# A nanobody against a bacterial RelE/StbE toxin

The target is a bacterial type II toxin-antitoxin system mRNA interferase toxin of the RelE/StbE family.

Target sequence: MTPYRLKIHKHVKKFLLSLSPEWRNRFYDKLEILRQNPRDSKQLDIKPMQGAGDAIYRLRIGQYRLIYQVVDQELVIFLMTAGSRGDVYK

Starting nanobody, numbered sequentially along the chain: EVQLVESGGGLVQAGGSLRLSCAASGFTVSNSIMGWYRQAPGKQRVVVASIFPGDFIFYPDSVKGRFTISRDNAKNTVYLQMNSLKPEDTAVYYCAKIDPSSGLKVHWGQGTQVTVSS

Here is the predicted structure of the unmutated complex.
């Protein structure tokens, strides 16, 4: 019921600011869905990272992906890194 | 070839301290997203600290102020200093390398048991 709070790594903030306004709005729309349910695989293209159980996920939005960590006890989603599918580290 | 070896766990009285070590090989810790996670019996693994290349560190509120993650680049080792320990901190603690490359994988160590008695 209560939406999760986003905590955002500086690299993800820079990534979002580098996007066109249209792509940035698409990300914000997806992030709002994520805040309501960080595991909403019906509305979001998400997968757990290999070996990460319920803690760390990848969200795909078009050609981009975002790696995030969920802290359920505190209702926090930590956005860890983002980028193009072959270029998450820039 | 990524290997992570945790050490420093044990039995400690509530209010006490422990320092965990994670010796890494096959990669450079200063260039990697590293973390400490813990898992109590019957529970899922949860993050207790993350350290990023550069100086960004994340702690969940439940351990902030009590736990400190750090690294020694010369020894390729990550540490978790745990102070003011409580019985609810009892768990197996795992070192992790979070690899957002094409494999999208988390590499885990074997874990080290921390038991906090009241």
């Amino acid at each position: 019921m209560t939406p999760y709070r986003l905590k955002i790594h500086k690299h993800v903030k820079k990534f979002l600011l580098s996007l066109s306004p249209e792509w940035r709005n698409r990300f914000y729309d997806k992030l709002e869905i994520l805040r309501q349910n960080p595991r909403d695989s019906k509305q979001l293209d998400i997968k757990p990272m290999q070996g990460a159980g319920d803690a760390i996920y990848r969200l795909r939005i078009g050609q981009y992906r975002l790696i995030y960590q969920v802290v359920d006890q505190e209702l926090v989603i930590f956005l860890m890194t983002a980028g193009s599918r072959g270029d998450v580290y820039k | 070839e990524v290997q992570l070896v945790e050490s420093g766990g044990g039995l400690v009285q509530a209010g006490g301290s422990l320092r965990l070590s994670c010796a890494a090989s096959g990669f450079t810790v200063s260039n990697s997203i590293m973390g400490w996670y813990r898992q109590a019996p019957g529970k899922q693994r949860v993050v207790v600290a993350s350290i990023f290349p550069g100086d960004f560190i994340f702690y969940p509120d439940s351990v902030k102020g009590r736990f400190t993650i750090s690294r020694d680049n010369a020894k390729n080792t990550v540490y978790l200093q745990m102070n003011s320990l409580k019985p609810e901190d009892t768990a197996v603690y795992y070192c992790a390398k979070i690899d957002p490359s094409s494999g999208l994988k988390v590499h885990w160590g074997q874990g080290t048991q921390v038991t906090v008695s009241s």

All structures and binding changes here are computed by a predictive model, not measured.

## Mutant 1: F to L at position 56

The binder's F56, in CDR2, rests against target H9 and F78. With L in its place, the binder is predicted to bind less readily, so the starting design remains the current lead. L56 still reaches H9 but not F78. The likely cost is giving up an aromatic contact without offering a polar one in exchange.

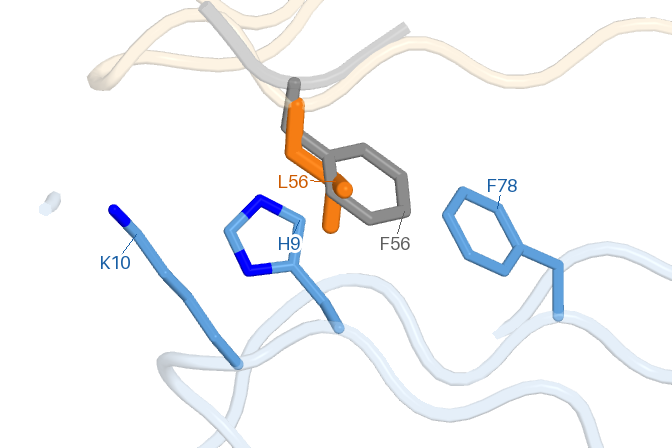
F to L at position 56, with the old side chain gray, the new one orange, and target H9, K10 and F78 blue. Throughout, dashed lines are the polar contacts of just the one model drawn; a bond that most other predictions lack is treated as absent in the text.

## Mutant 2: I to E at position 98, S to K at position 101

In CDR3, I98 sits against target M49, I56 and M80, while S101 only grazes target R65 and Y89. This mutant is expected to lose much of its affinity. The model cannot place it reliably on the target. Burying a carboxylate among hydrophobic side chains is a plausible cause, but the two mutations are not tested apart.

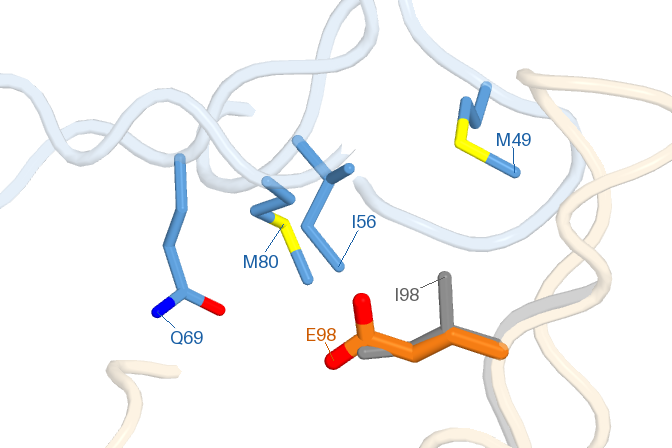
I to E at position 98, laid onto the earlier design's pose, with target M49, I56, Q69 and M80.

## Mutant 3: V to I at position 106

V106, in CDR3, touches target M49 and A52, and its backbone hydrogen bonds to that of target Q50. With I here, predicted binding goes down sharply. No dependable bound arrangement emerges. The added bulk may crowd the paired backbones, though there are no contacts to confirm this.

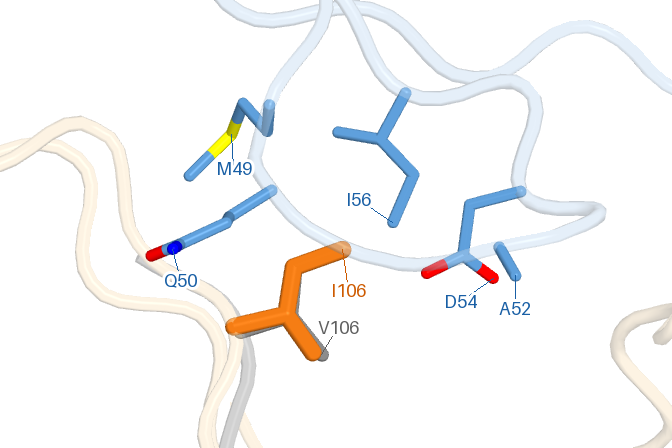
V to I at position 106, with target M49, Q50, A52, D54 and I56.

## Mutant 4: S to G at position 50

S50, in CDR2, makes only glancing contact with target Q69. For G at this position, the model expects binding to fall. G50 has no lasting contact with the target, and binder Q44 no longer lies against target D54. Removing the hydroxyl may forfeit a polar partner for Q69, or glycine may loosen the strand.

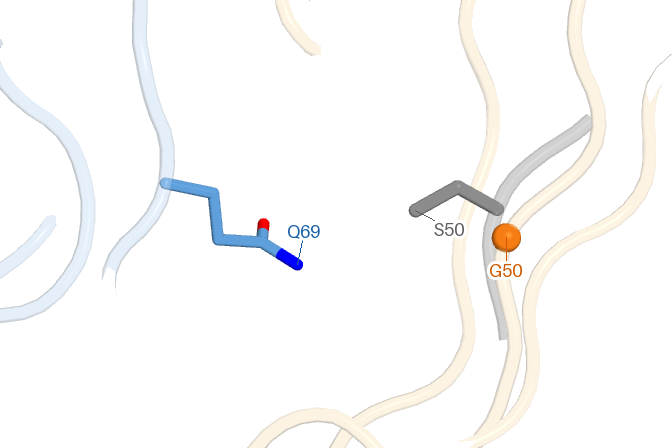
S to G at position 50, with target Q69.

## Mutant 5: I to L at position 98

I98 meets the target's hydrophobic patch of M49, I56 and M80. After the change to L, the computed affinity is lower. L98 keeps I56 and M80 but loses M49, and binder F58 parts from target V71. The two side chains are the same size, so the patch appears to distinguish where they branch.

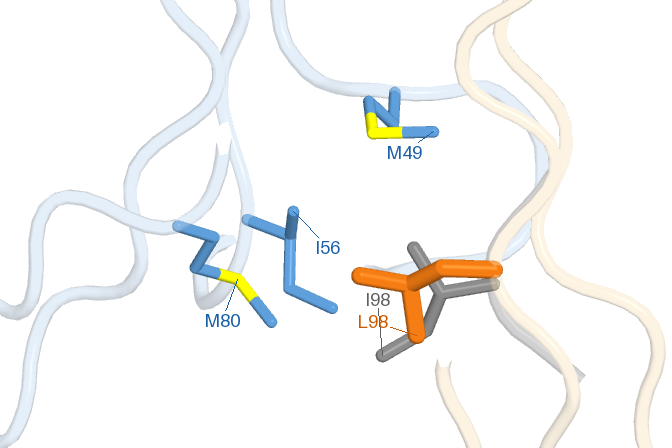
I to L at position 98, with target M49, I56 and M80.

## Mutant 6: I to K at position 57

I57 lies in CDR2 and makes no consistent contact with the target. The binder with K here is a stronger predicted hit and becomes the current lead. K57 does not engage the target either, but binder D61 gains a salt bridge to target K7. Any benefit is presumably indirect, and the contacts do not show how it arises.

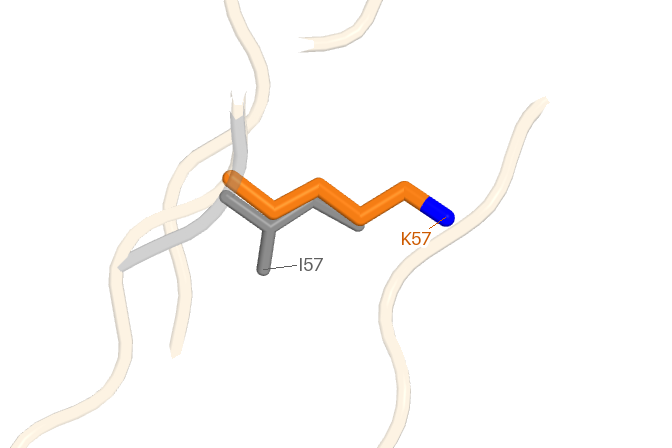
I to K at position 57, with no target residue close enough to draw.

## Mutant 7: F to H at position 58

F58, in CDR2, covers target V71 and F78. Carrying H instead, the binder is predicted to bind far less readily than the current lead. Its position on the target becomes uncertain. Histidine keeps a ring, but a smaller and more polar one that probably suits this nonpolar surface poorly.

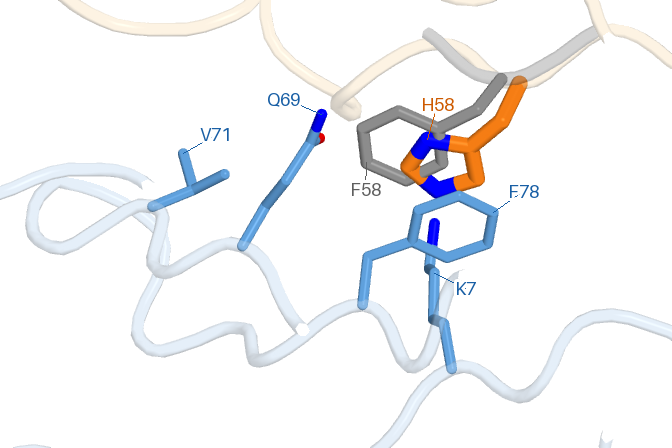
F to H at position 58, with target K7, Q69, V71 and F78.

## Mutant 8: F to E at position 52, K to Y at position 105

F52, in CDR2, nestles among target H9, F78 and M80, and K105, in CDR3, leans on target Q50. This mutant is expected to suffer a large loss of affinity. The model settles on no convincing complex. A charge in place of the well-packed ring is a reasonable suspect, although this pair alone cannot assign the blame.

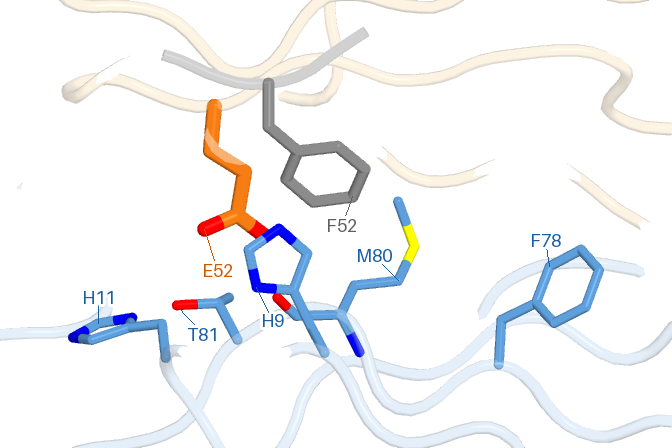
F to E at position 52, with target H9, H11, F78, M80 and T81.

## Mutant 9: S to Y at position 50, F to Y at position 58

In the current lead, S50 hydrogen bonds to target Q69, and F58 touches target V71 and F78. With both tyrosines, modelled binding goes down. Y50 merely brushes target I56, and Y58 holds no steady contact. In the binder's framework, Y37 loses target I56 and Q44 loses target D54. The extra bulk may push the surfaces apart, and either mutation could be responsible.

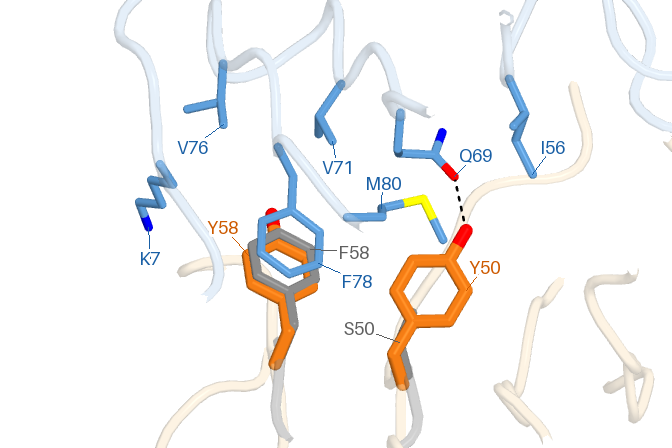
S to Y at position 50 and F to Y at position 58, with target residues including I56, Q69, V71 and F78.

## Mutant 10: F to E at position 56

The ring of F56 lies against target H9 and F78. For E at this position, the model expects binding to rise, and the mutation joins K57 in the current lead. E56 gives up F78 but hydrogen bonds to H9 and lies along both H9 and target K10. Unlike leucine, glutamate offers something for the lost ring: a hydrogen bond acceptor and a negative charge beside a lysine, which probably explain the gain.

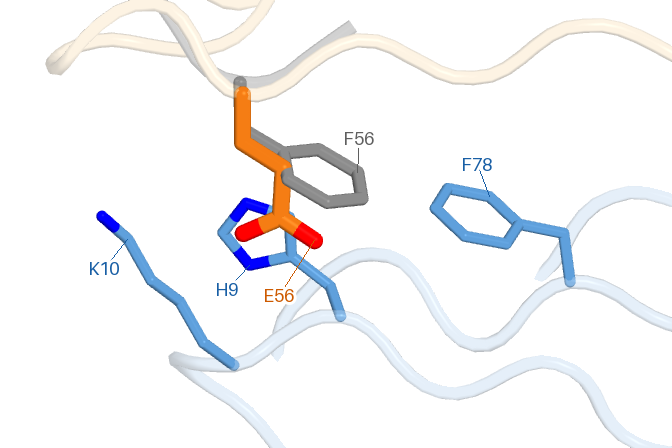
F to E at position 56, with target H9, K10 and F78.

## Mutant 11: F to L at position 58

In the current lead, F58 rests on target F78. After the change to L, the predicted affinity is lower. L58 still touches F78, as binder V47 and P60 now do, but binder F52 loses F78 and binder I98 loses target M80. Hydrophobicity alone seems insufficient, and the phenyl ring may help keep the neighbouring packing in register.

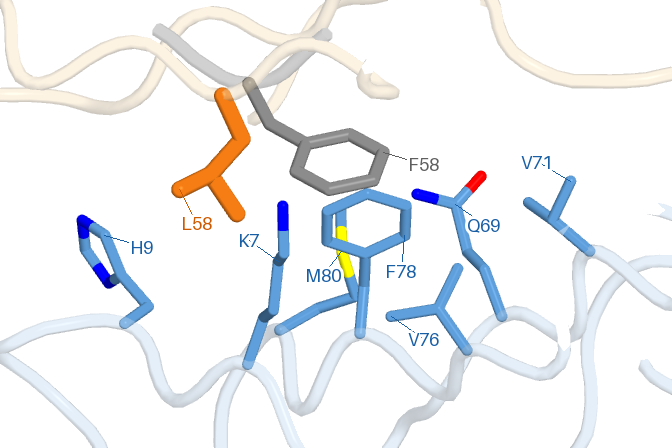
F to L at position 58, with target residues including V71, V76, F78 and M80.

## Mutant 12: F to R at position 52

F52 is seated against target H9, F78 and M80. The binder with R here is a much weaker predicted hit than the current lead. R52 touches target H9 and H11 and hydrogen bonds to H11, T81 and the backbones of M80 and K90, while binder S50 loses its bond to target Q69. The new polar bonds apparently cannot repay the lost hydrophobic packing and the cost of taking a charge out of water.

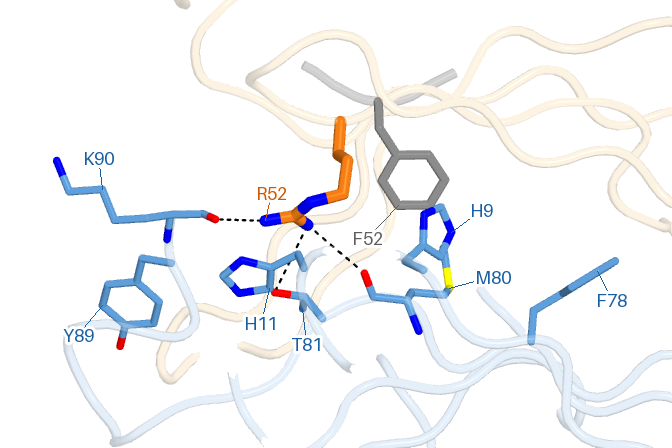
F to R at position 52, with target residues including H9, H11, F78, M80, T81 and K90.

## Mutant 13: S to A at position 102, L to E at position 104

In CDR3, S102 has no regular target partner. L104 lies against target M49, R58 and R65 and pairs its backbone with that of target Q50. With both mutations, the binder is predicted to bind more readily, and both pass into the current lead.

A102 remains unengaged. E104 loses M49 but keeps the backbone bond and forms salt bridges with R58 and R65, while binder P100 gains target I67. Charge pairing is the likely reason, though a contribution from A102 cannot be excluded.

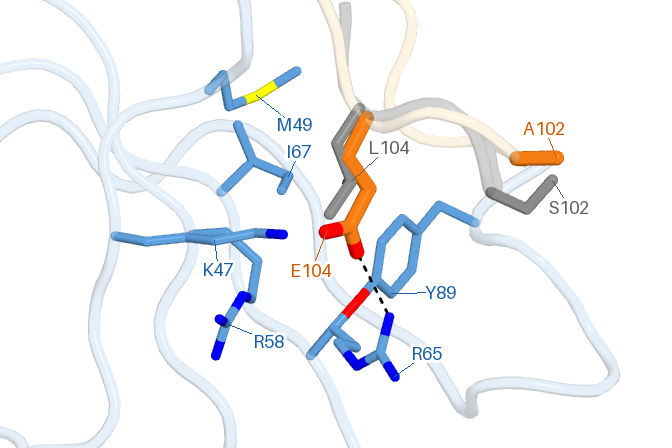
S to A at position 102 and L to E at position 104, with target residues including M49, R58, R65 and I67.

## Mutant 14: I to Y at position 33

I33, in CDR1, touches target T81. The Y mutant is expected to lose a great deal of affinity. Y33 adds contact with target M80 and a hydrogen bond to T81, but binder I98 loses target M49, binder S50 loses its bond to target Q69, and binder Q44 eases off target D54. The larger ring probably acts as a wedge, gaining locally at its neighbours' expense.

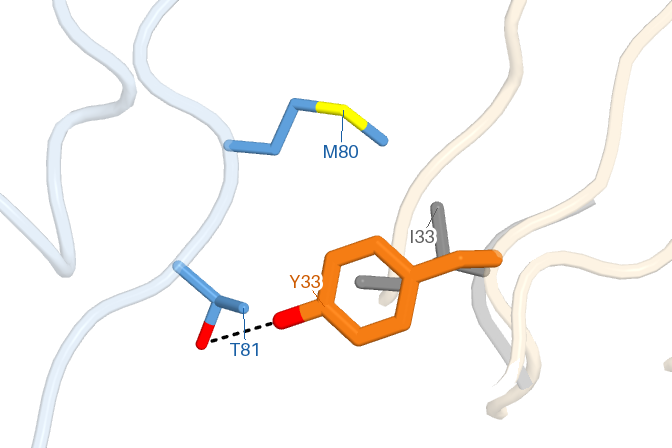
I to Y at position 33, with target M80 and T81.

## Mutant 15: F to E at position 52

F52, which contacts target H9, F78 and M80, now changes to E with no accompanying mutation. Predicted binding goes down steeply. E52 retains only H9, and the hydrogen bonds from binder S50 to target Q69 and from binder E56 to H9 disappear. Since charges of either sign fare badly, this position most likely needs nonpolar packing.

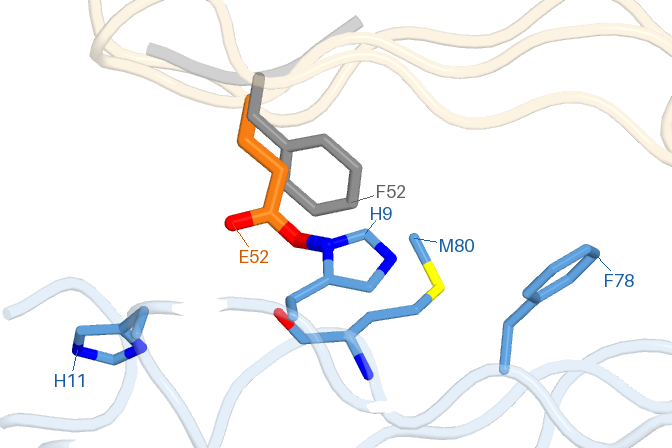
F to E at position 52, with target H9, H11, F78 and M80.

## Mutant 16: E to N at position 56, V to L at position 106

E56 hydrogen bonds to target H9 and touches target K10, while V106 fits against target M49 and A52. For this pair of mutations, the model expects binding to fall a long way. N56 stays beside H9 and K10 without the hydrogen bond, L106 additionally reaches target I56, and binder F52 loses target F78. Lost charge at one site and crowding at the other may both contribute.

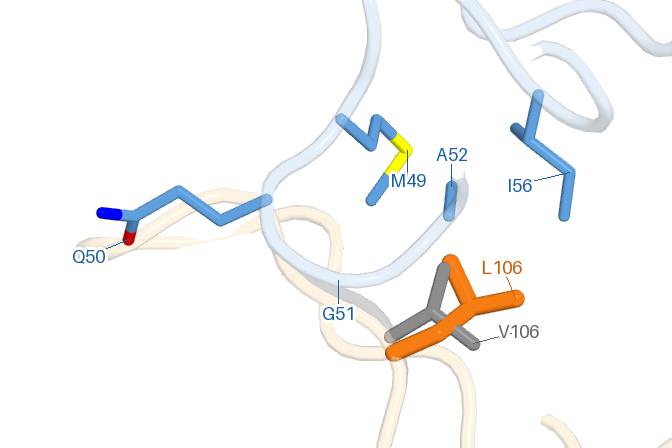
V to L at position 106, with target M49, Q50, G51, A52 and I56.

## Mutant 17: E to W at position 104

E104 forms salt bridges with target R58 and R65 and a backbone hydrogen bond with target Q50. After the change to W, the computed affinity is lower. W104 spreads over target M49, R65 and I67, but the salt bridges and backbone bond are gone. Because A102 is still present, the result suggests that the glutamate itself matters.

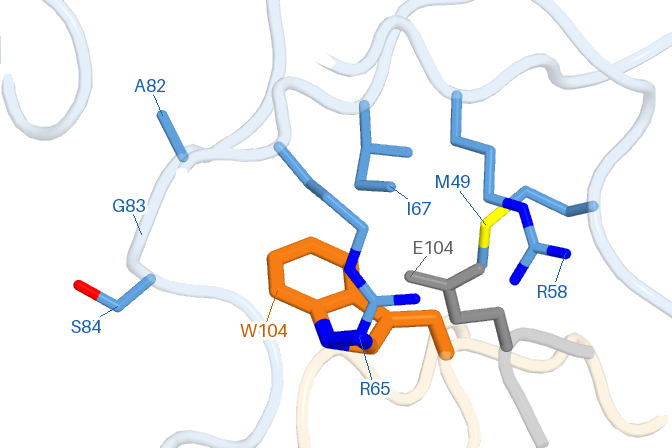
E to W at position 104, with target residues including M49, R58, R65 and I67.

## Mutant 18: V to I at position 106

This mutation returns in the current lead, where V106 still touches target M49 and A52 and pairs with the backbone of target Q50. The binder with I is a weaker predicted hit, though the drop is smaller than in mutant 3. I106 keeps these contacts and adds target I56, so no lost contact explains the result. The space may simply fit valine better than anything larger.

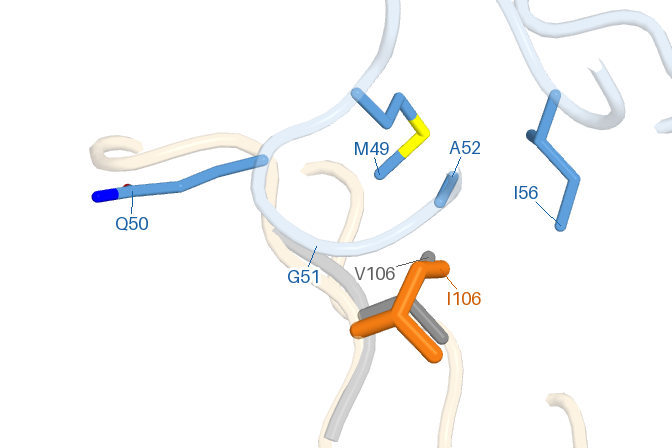
V to I at position 106, with target M49, Q50, G51, A52 and I56.

## Mutant 19: G to P at position 103

G103, in CDR3, just skims target Q50. With P here, the binder is predicted to bind about as before, and the mutation is not kept. P103 makes no stable contact. Binder E104 gains target M49 but loses its salt bridge to target R58, and binder P100 loses target I67. The loop seems to accommodate the stiffer residue through shifts that roughly cancel.

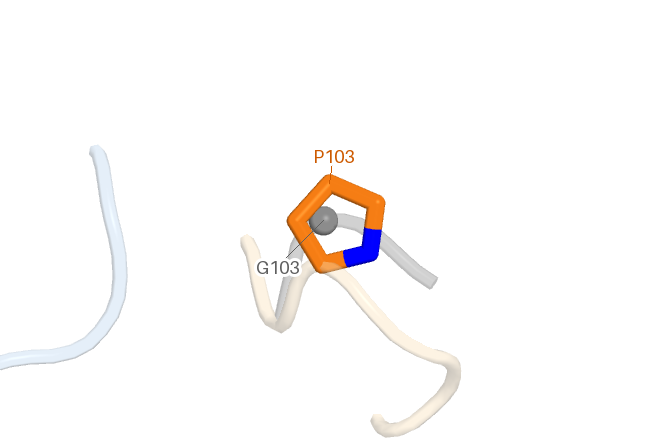
G to P at position 103, with no target residue close enough to draw.

## The final design

The best design is mutant 13, which is predicted to bind far better than the starting nanobody and has a confidently modelled interface. It carries F to E at position 56, I to K at position 57, S to A at position 102 and L to E at position 104.

Final sequence: EVQLVESGGGLVQAGGSLRLSCAASGFTVSNSIMGWYRQAPGKQRVVVASIFPGDEKFYPDSVKGRFTISRDNAKNTVYLQMNSLKPEDTAVYYCAKIDPSAGEKVHWGQGTQVTVSS

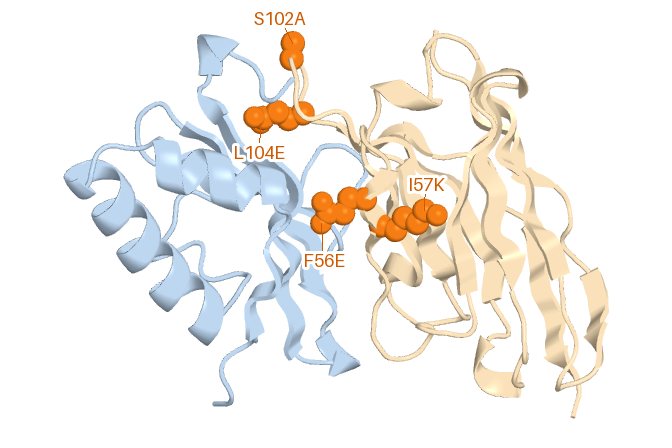
The whole final complex, with the target pale blue, the binder pale orange and the side chains that differ from the start as orange spheres.

## What this target wants from a binder

The predictions favor a closely fitted hydrophobic centre. Binder F52 and F58 meet target F78, with F52 also reaching H9 and M80, and binder I98 covers target M49, I56 and M80. The compact V106 sits against target M49 and A52 beside the backbone pairing with Q50.

Around this centre, they favor acidic side chains facing basic or polar partners: binder E56 at target H9 and K10, and binder E104 at target R58 and R65. Binder S50 and framework Y37 hydrogen bond to target Q69, and K is preferred to I at binder position 57 despite making no direct contact.

The predictions argue against charge at position 52, replacing the phenyl ring at 58, altered branching at 98, removing the hydroxyl at 50, and extra bulk at 33 or 106. Larger side chains can add contacts and still lower predicted binding, so each new contact should be weighed against the fit it disturbs.